Shaping a nanobody against TsaE

Our target is TsaE from Rhodopirellula, a protein that helps make the threonylcarbamoyladenosine modification of tRNA.

Target sequence: MNLVTLDQVDLKTLARLADAFVREPIAFPVCFAVTGTLGAGKTRWAQELARAMGLDASEVTSPTFTLLRTYHAQHHTLHHVDAYRVGDEDEWWELGLEECYQEPNAWTVIEWADRFAEAMPPDAIWMQIDIQADLPDSGTREIRFRCEDPERWNWVERVLQSLRSTE

The binder is a nanobody, and it starts as: EVQLAESGGGLVEPGGSLRLSCAASGRDISYIRMGWGRQAPGKQRELVATINALGDTYYVDSVKGRFTISRDNAKNTVYLQMNSLKPEDTAVYYCNAKTPIGPRLSGDSWGQGTQVTVSS

Predicted structure:
Amino acid sequence: MNLVTLDQVDLKTLARLADAFVREPIAFPVCFAVTGTLGAGKTRWAQELARAMGLDASEVTSPTFTLLRTYHAQHHTLHHVDAYRVGDEDEWWELGLEECYQEPNAWTVIEWADRFAEAMPPDAIWMQIDIQADLPDSGTREIRFRCEDPERWNWVERVLQSLRSTE
Amino acid sequence: EVQLAESGGGLVEPGGSLRLSCAASGRDISYIRMGWGRQAPGKQRELVATINALGDTYYVDSVKGRFTISRDNAKNTVYLQMNSLKPEDTAVYYCNAKTPIGPRLSGDSWGQGTQVTVSS
């Protein structure tokens, strides 16, 4: 099973993680399927990716009522989706996300992705973000990465390795 | 399954230093959050220092600035440098590994412990 848990992630480390993903060269589109408890950091992930891409992160807010927002950076397009208020699978497909997956520079971040797990791309990188239960006063999170696609998984592993190398 | 073997405990005077080592076997710790807990007589075990796979550290307030956790993934080993030791630091110190036990669960592995005694 392609699974890794990164414990004890604070905001500084989350920013380093986003920088590392954006910096590592790839030739495929990316989908981050984000799950986890309310308030654990799902929107913050989209904001940190946007910042790493050169966008104004303060303008990246959860698209709860619009369901989808798209941002155009110099070298990336960022699609930000919030599945929380999507009513059913038909409404999901009407968002047109299949077209979003066509370009290598297009990245999609889907909050509450577990609501439509079977509709996620088979190459999605799942990120479960939860409060670090055994360090409750630390302000840190636990992030579980999983991905069934070998190419995206190899990329995740390279990113994590690059962060250990800077230590 | 990971096995953890602590060493480096002993008797030390207040203000002294000790370095604890934890040799891990059975599993590569490179992606594992490691830590040290301690249990003083009559008290529950508490985590005092942790280090994640990226090298980020966390310390409880009572040891912050005096204890330093580090890891050497090539040797599959974790260390705790304890400086400016106080009688309140007297405890059995246990190495901790937080390992996945399922897709959404992690469990704790603990070593057998090493005694640290700070005698006044």

Numbering runs sequentially along each chain, without an antibody scheme. The target's site includes a strand from Leu3 to Leu6, a loop carrying Asp7 and Gln8, and a helix with Leu160, Leu163 and Arg164. It extends to Asp134 and Leu135 in another loop, and to Gln128, Glu142 and Arg144 on strands. All structures and binding effects here are computational predictions, and none has been measured. Each trial is compared with the working design, the best so far.

Trial 1. Should we put proline in place of both Ile51 and Ala53 in CDR2, predicted recognition deteriorates sharply. Ile51 only brushes the target's Gln8, and Ala53 its Leu6 and Arg164, yet the variant has no reliable docking position. Proline restricts the backbone and removes its amide hydrogen, so the loop may be distorted.

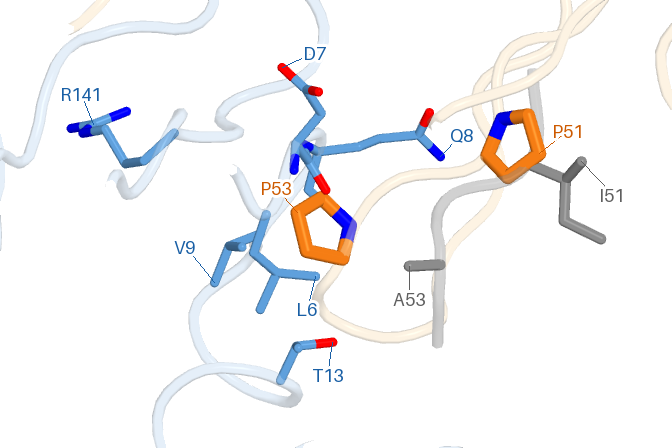
Prolines at binder positions 51 and 53, overlaid on the earlier pose near target Leu6, Asp7 and Gln8, with old side chains gray, new ones orange and target residues blue. These views use one predicted model apiece and draw its polar contacts as dashes; the discussion ignores those that don't recur across predictions.

Trial 2. Next we assess methionine in place of Pro100 and serine in place of Arg104, both in CDR3; the variant is predicted to bind more strongly. Pro100 has no lasting contact, whereas methionine lies against the target's Leu3, Val4 and Thr5. Arg104 only grazes the target, whereas serine hydrogen-bonds to its Gln128. Either could help, and this becomes the working design.

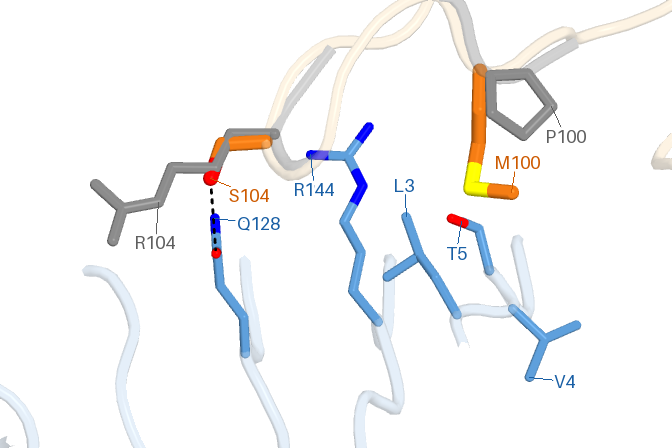
Binder Met100 and Ser104 with target Leu3, Val4, Thr5, Gln128 and Arg144.

Trial 3. The change is valine in place of Ala53 and arginine in place of Ser104. The predicted hold is about the same. Valine's backbone hydrogen-bonds to the target's Arg164. Arginine trades the Gln128 bond for a backbone bond to the target's Arg144, but sits near its like-charged Arg146. Gains and losses may cancel, and we keep neither.

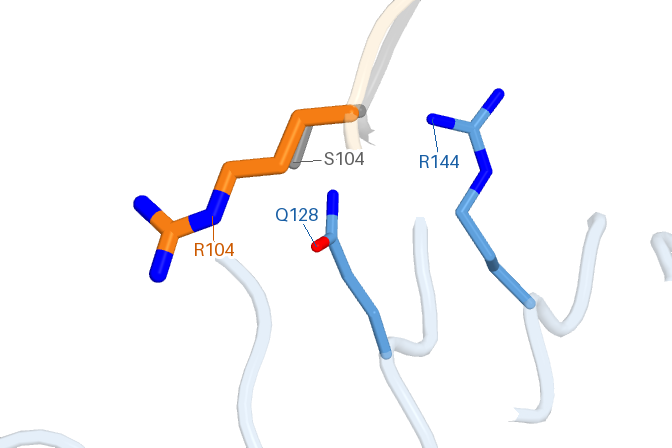
Arginine at binder position 104 with target Gln128 and Arg144.

Trial 4. What serine in place of Gly55 and isoleucine in place of Gly102 do, basically, is reduce predicted binding. The glycines skim the target's Glu167 and Leu3, respectively, and neither new side chain finds a steady partner. The binder's Leu105 also loses its backbone hydrogen bond to the target's Arg144. Perhaps these loops need glycine's flexibility.

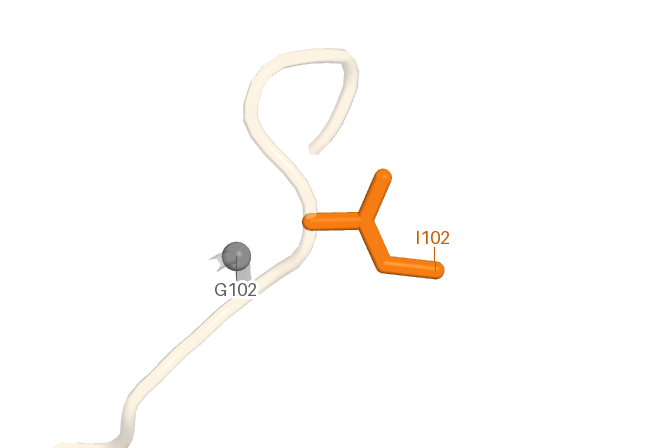
Isoleucine at binder position 102, with the old binder overlaid on the new pose and no target residue close enough to draw.

Trial 5. Here's what glycine in place of Ala53 and valine in place of Tyr58 do: they lower predicted affinity. Glycine gives up a light touch on the target's Leu6. Valine keeps tyrosine's partners, the target's Leu135 and Ser138, and adds Gln8, so local contacts explain little. Over in CDR3, hydrogen bonds to the target's Arg144 and Glu142 disappear, which may matter more.

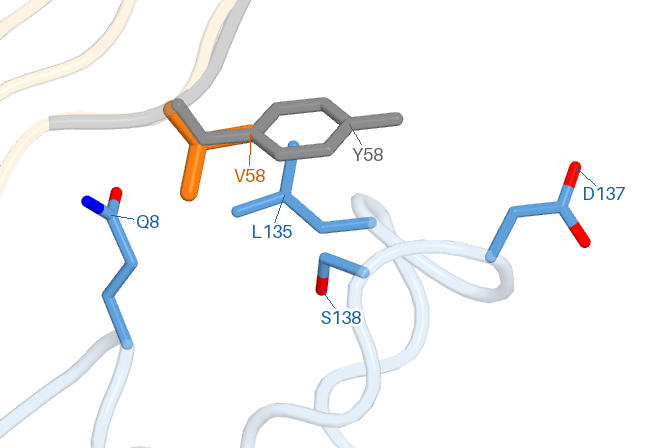
Valine at binder position 58 with target Gln8, Leu135 and Ser138.

Trial 6. Should arginine go in place of Ser104 alone, predicted recognition deteriorates. The hydrogen bond to the target's Gln128 gives way to glancing contact, and the binder's Leu105 again lets go of the target's Arg144. With Met100 present, the small polar serine seems the better fit, so it stays.

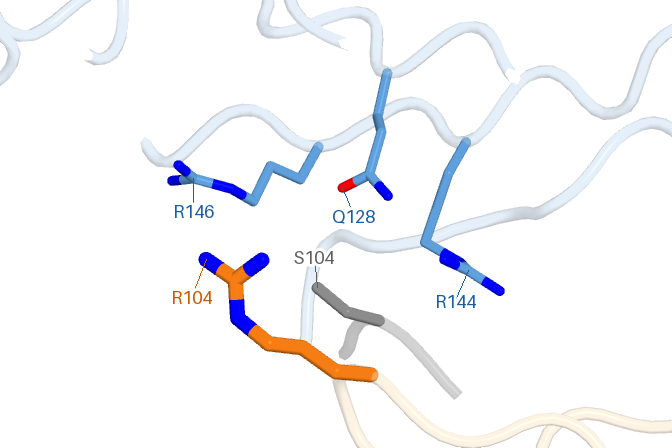
Arginine at binder position 104 with target Gln128, Arg144 and Arg146.

Trial 7. Now we assess alanine in place of Tyr31, tryptophan in place of Thr50 and arginine in place of Lys98; predicted binding is far weaker. No dependable pose remains. In the working design, these residues respectively rest on the target's Arg164, hydrogen-bond to its Gln8 and form a salt bridge with its Asp134. Losing a ring, adding bulk or reshaping the charge could each be responsible.

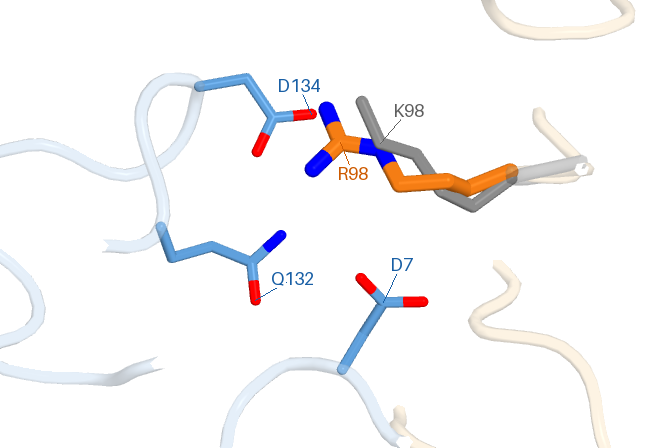
Arginine at binder position 98, overlaid on the earlier pose near target Asp7, Gln132 and Asp134.

Trial 8. The change is tyrosine in place of Leu105 and methionine in place of Ser106. The predicted hold is looser. Leu105's backbone bonds to the target's Arg144, which tyrosine scarcely reaches. Ser106 hydrogen-bonds to the target's Glu142 and Arg144, while methionine leans on its Thr5 instead. This charged patch appears to prefer hydrogen bonds to bulk.

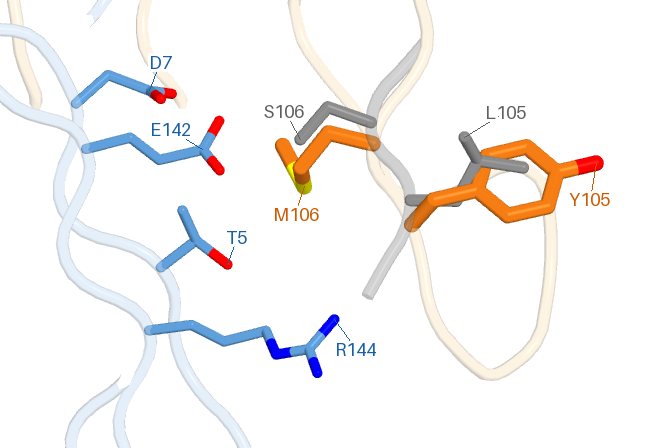
Binder Tyr105 and Met106 with target Thr5, Glu142 and Arg144.

Trial 9. What valine in place of Ala53 does by itself is leave predicted binding much as it was. Like alanine, it only brushes the target's Leu6 and Arg164, now with Thr5 too. The neighbouring binder residue Asn52 shifts from the target's Gln8 toward Asp7, apparently an even trade. We keep alanine.

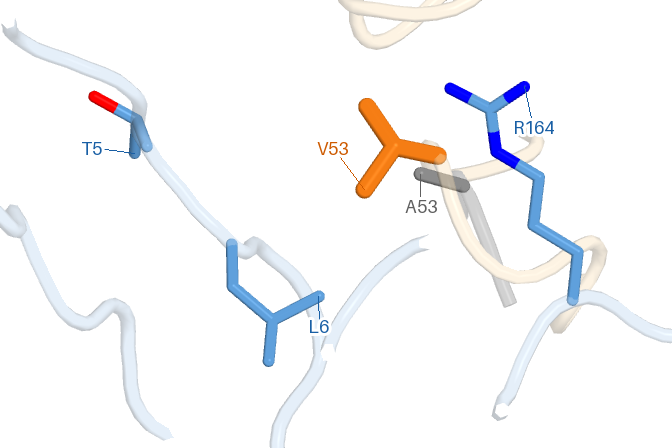
Valine at binder position 53 with target Thr5, Leu6 and Arg164.

Trial 10. Here's what glutamine in place of Asn52 and serine in place of Leu105 do: they lower predicted affinity drastically. The variant finds no convincing pose. Asn52 hydrogen-bonds to the target's backbone at Asp7 and Gln8, and a longer amide may overshoot. Serine might also unsettle the backbone bond from position 105 to the target's Arg144.

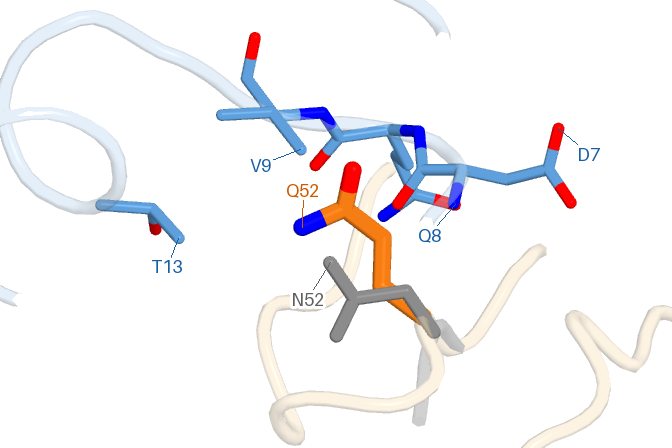
Glutamine at binder position 52, overlaid on the earlier pose near target Asp7, Gln8 and Thr13.

Trial 11. Should we put valine in place of Ala53, proline in place of Met100 and arginine in place of Ser104, predicted recognition improves. Valine's backbone bonds to the target's Arg164, proline keeps only Leu3 of methionine's partners, and arginine rests against Gln128 where serine made a hydrogen bond. The binder's Tyr31 gains packing on the target's Val4, Glu157 and Leu160.

This new working design differs from the start only by Val53, so valine helps alongside Pro100 and Arg104, though it is neutral in trial 9. Context evidently matters.

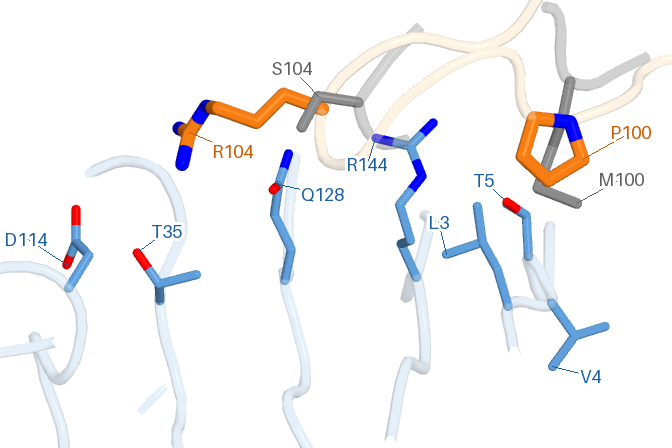
Binder Pro100 and Arg104 with target Leu3, Val4, Thr5, Gln128 and Arg144.

Trial 12. We assess alanine in place of Lys98 and glutamate in place of Arg104; the variant is predicted to bind far less strongly. It has no trustworthy pose. Lys98 forms salt bridges with the target's Asp7, Asp134 and Glu142, which alanine cannot do, and Arg104 lies against its Gln128. Removing positive charge near acidic residues is a plausible cause, though we cannot separate the replacements.

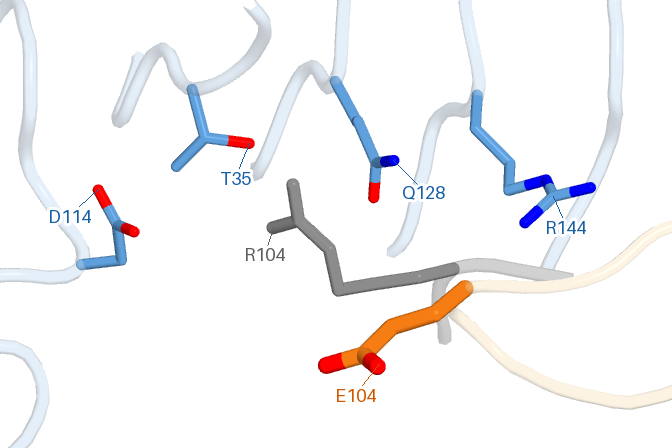
Glutamate at binder position 104 with target Asp114, Gln128 and Arg144.

Trial 13. The change is tryptophan in place of Asn52 and leucine in place of Val53. The predicted hold is far looser. Asn52 bonds to the target's backbone at Asp7, and Val53's backbone to its Arg164, but the variant cannot be placed with confidence. Larger side chains may simply crowd this stretch of CDR2.

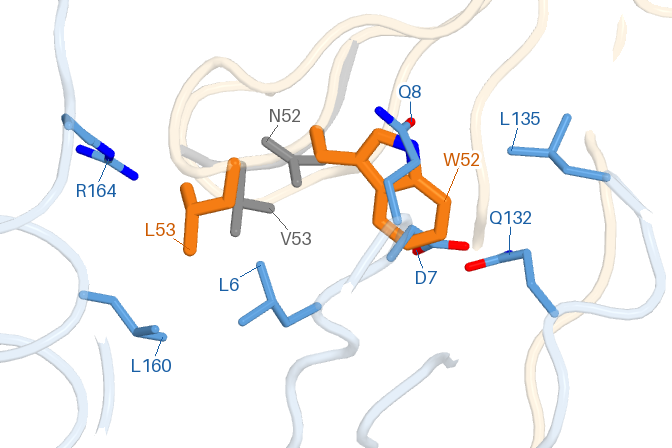
Binder Trp52 and Leu53, overlaid on the earlier pose near target Leu6, Asp7, Gln8 and Arg164.

Trial 14. What phenylalanine in place of Tyr31 does, basically, is boost predicted binding. This CDR1 ring still sits against the target's Val4, Glu157 and Leu160, and exchanges Arg164 for Gln161. Only a hydroxyl is removed, so a purely hydrophobic ring probably settles better beside the valine and leucine. We carry it forward.

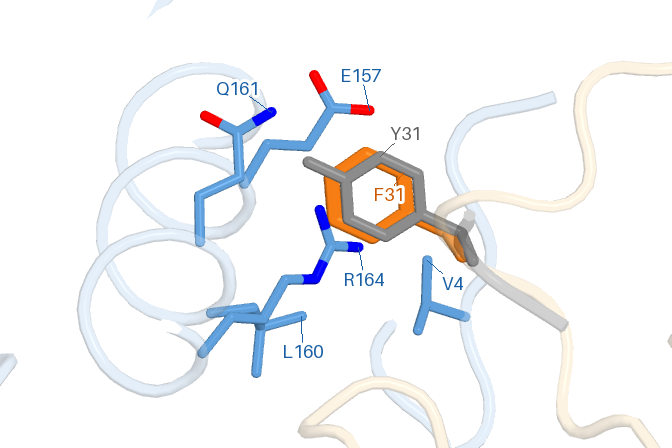
Phenylalanine at binder position 31 with target Val4, Glu157, Leu160, Gln161 and Arg164.

Trial 15. Here's what lysine in place of Arg33 does: it keeps predicted affinity roughly unchanged. Arginine pairs with the target's Asp7 and Asp134, lysine only with Asp7. The binder's Lys98 loses its bridges to both, so individual salt bridges seem dispensable while the positive charges remain. Arginine stays.

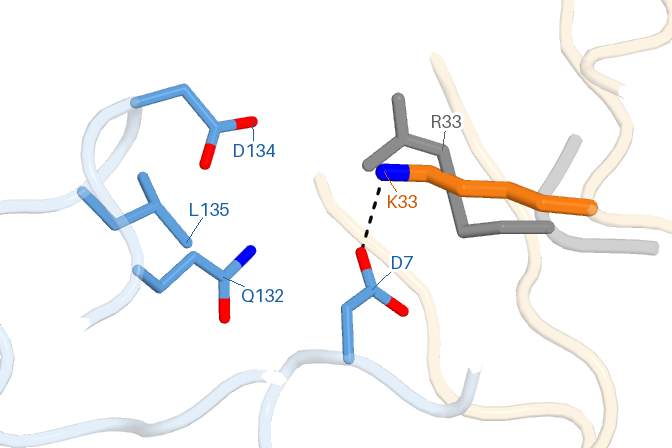
Lysine at binder position 33 with target Asp7 and Asp134.

Trial 16. Should methionine go in place of Thr50, predicted recognition continues essentially unaltered. Threonine just grazes the target's Gln8 and Leu135, and methionine fills in against both. The binder's Lys98 loses its bridge to the target's Asp7, perhaps offsetting that packing. We keep threonine.

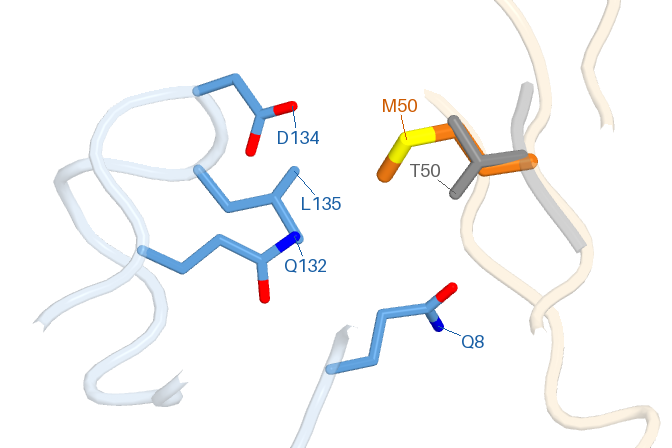
Methionine at binder position 50 with target Gln8 and Leu135.

The best design overall comes from trial 14: EVQLAESGGGLVEPGGSLRLSCAASGRDISFIRMGWGRQAPGKQRELVATINVLGDTYYVDSVKGRFTISRDNAKNTVYLQMNSLKPEDTAVYYCNAKTPIGPRLSGDSWGQGTQVTVSS

It differs from the start only by phenylalanine in place of Tyr31 and valine in place of Ala53. It is predicted to bind far better, with moderate confidence in the modelled interface.

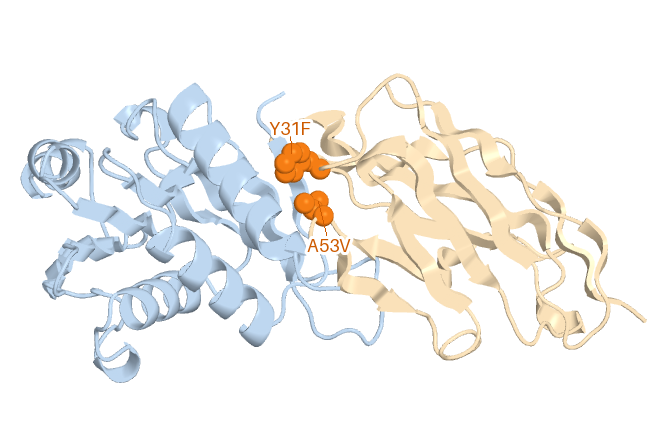
The final complex, with the target pale blue, the binder pale orange and side chains that differ from the start as orange spheres.

So what does this target want? The predictions favor hydrophobic side chains around its Val4, Leu6 and Leu160, supplied by the binder's Phe31, Val53 and Leu54. They favor positive charge at binder positions 33 and 98, facing the target's Asp7, Asp134 and Glu142. The binder's short Asn52 reaches the target's backbone, Asp56 pairs with its Arg16, and Tyr58 covers its Leu135. In CDR3, the predictions favor keeping the backbone around Leu105, along with the small polar Ser106, hydrogen-bonded to the target's Arg144.

They argue against prolines in CDR2, larger residues at 52, replacing the loop glycines, bulk at 105 and 106, and stripping positive charge from CDR3, although each warning rests on combined replacements. Positions 53, 100 and 104 are best judged together, since the side chain favored at one depends on the others.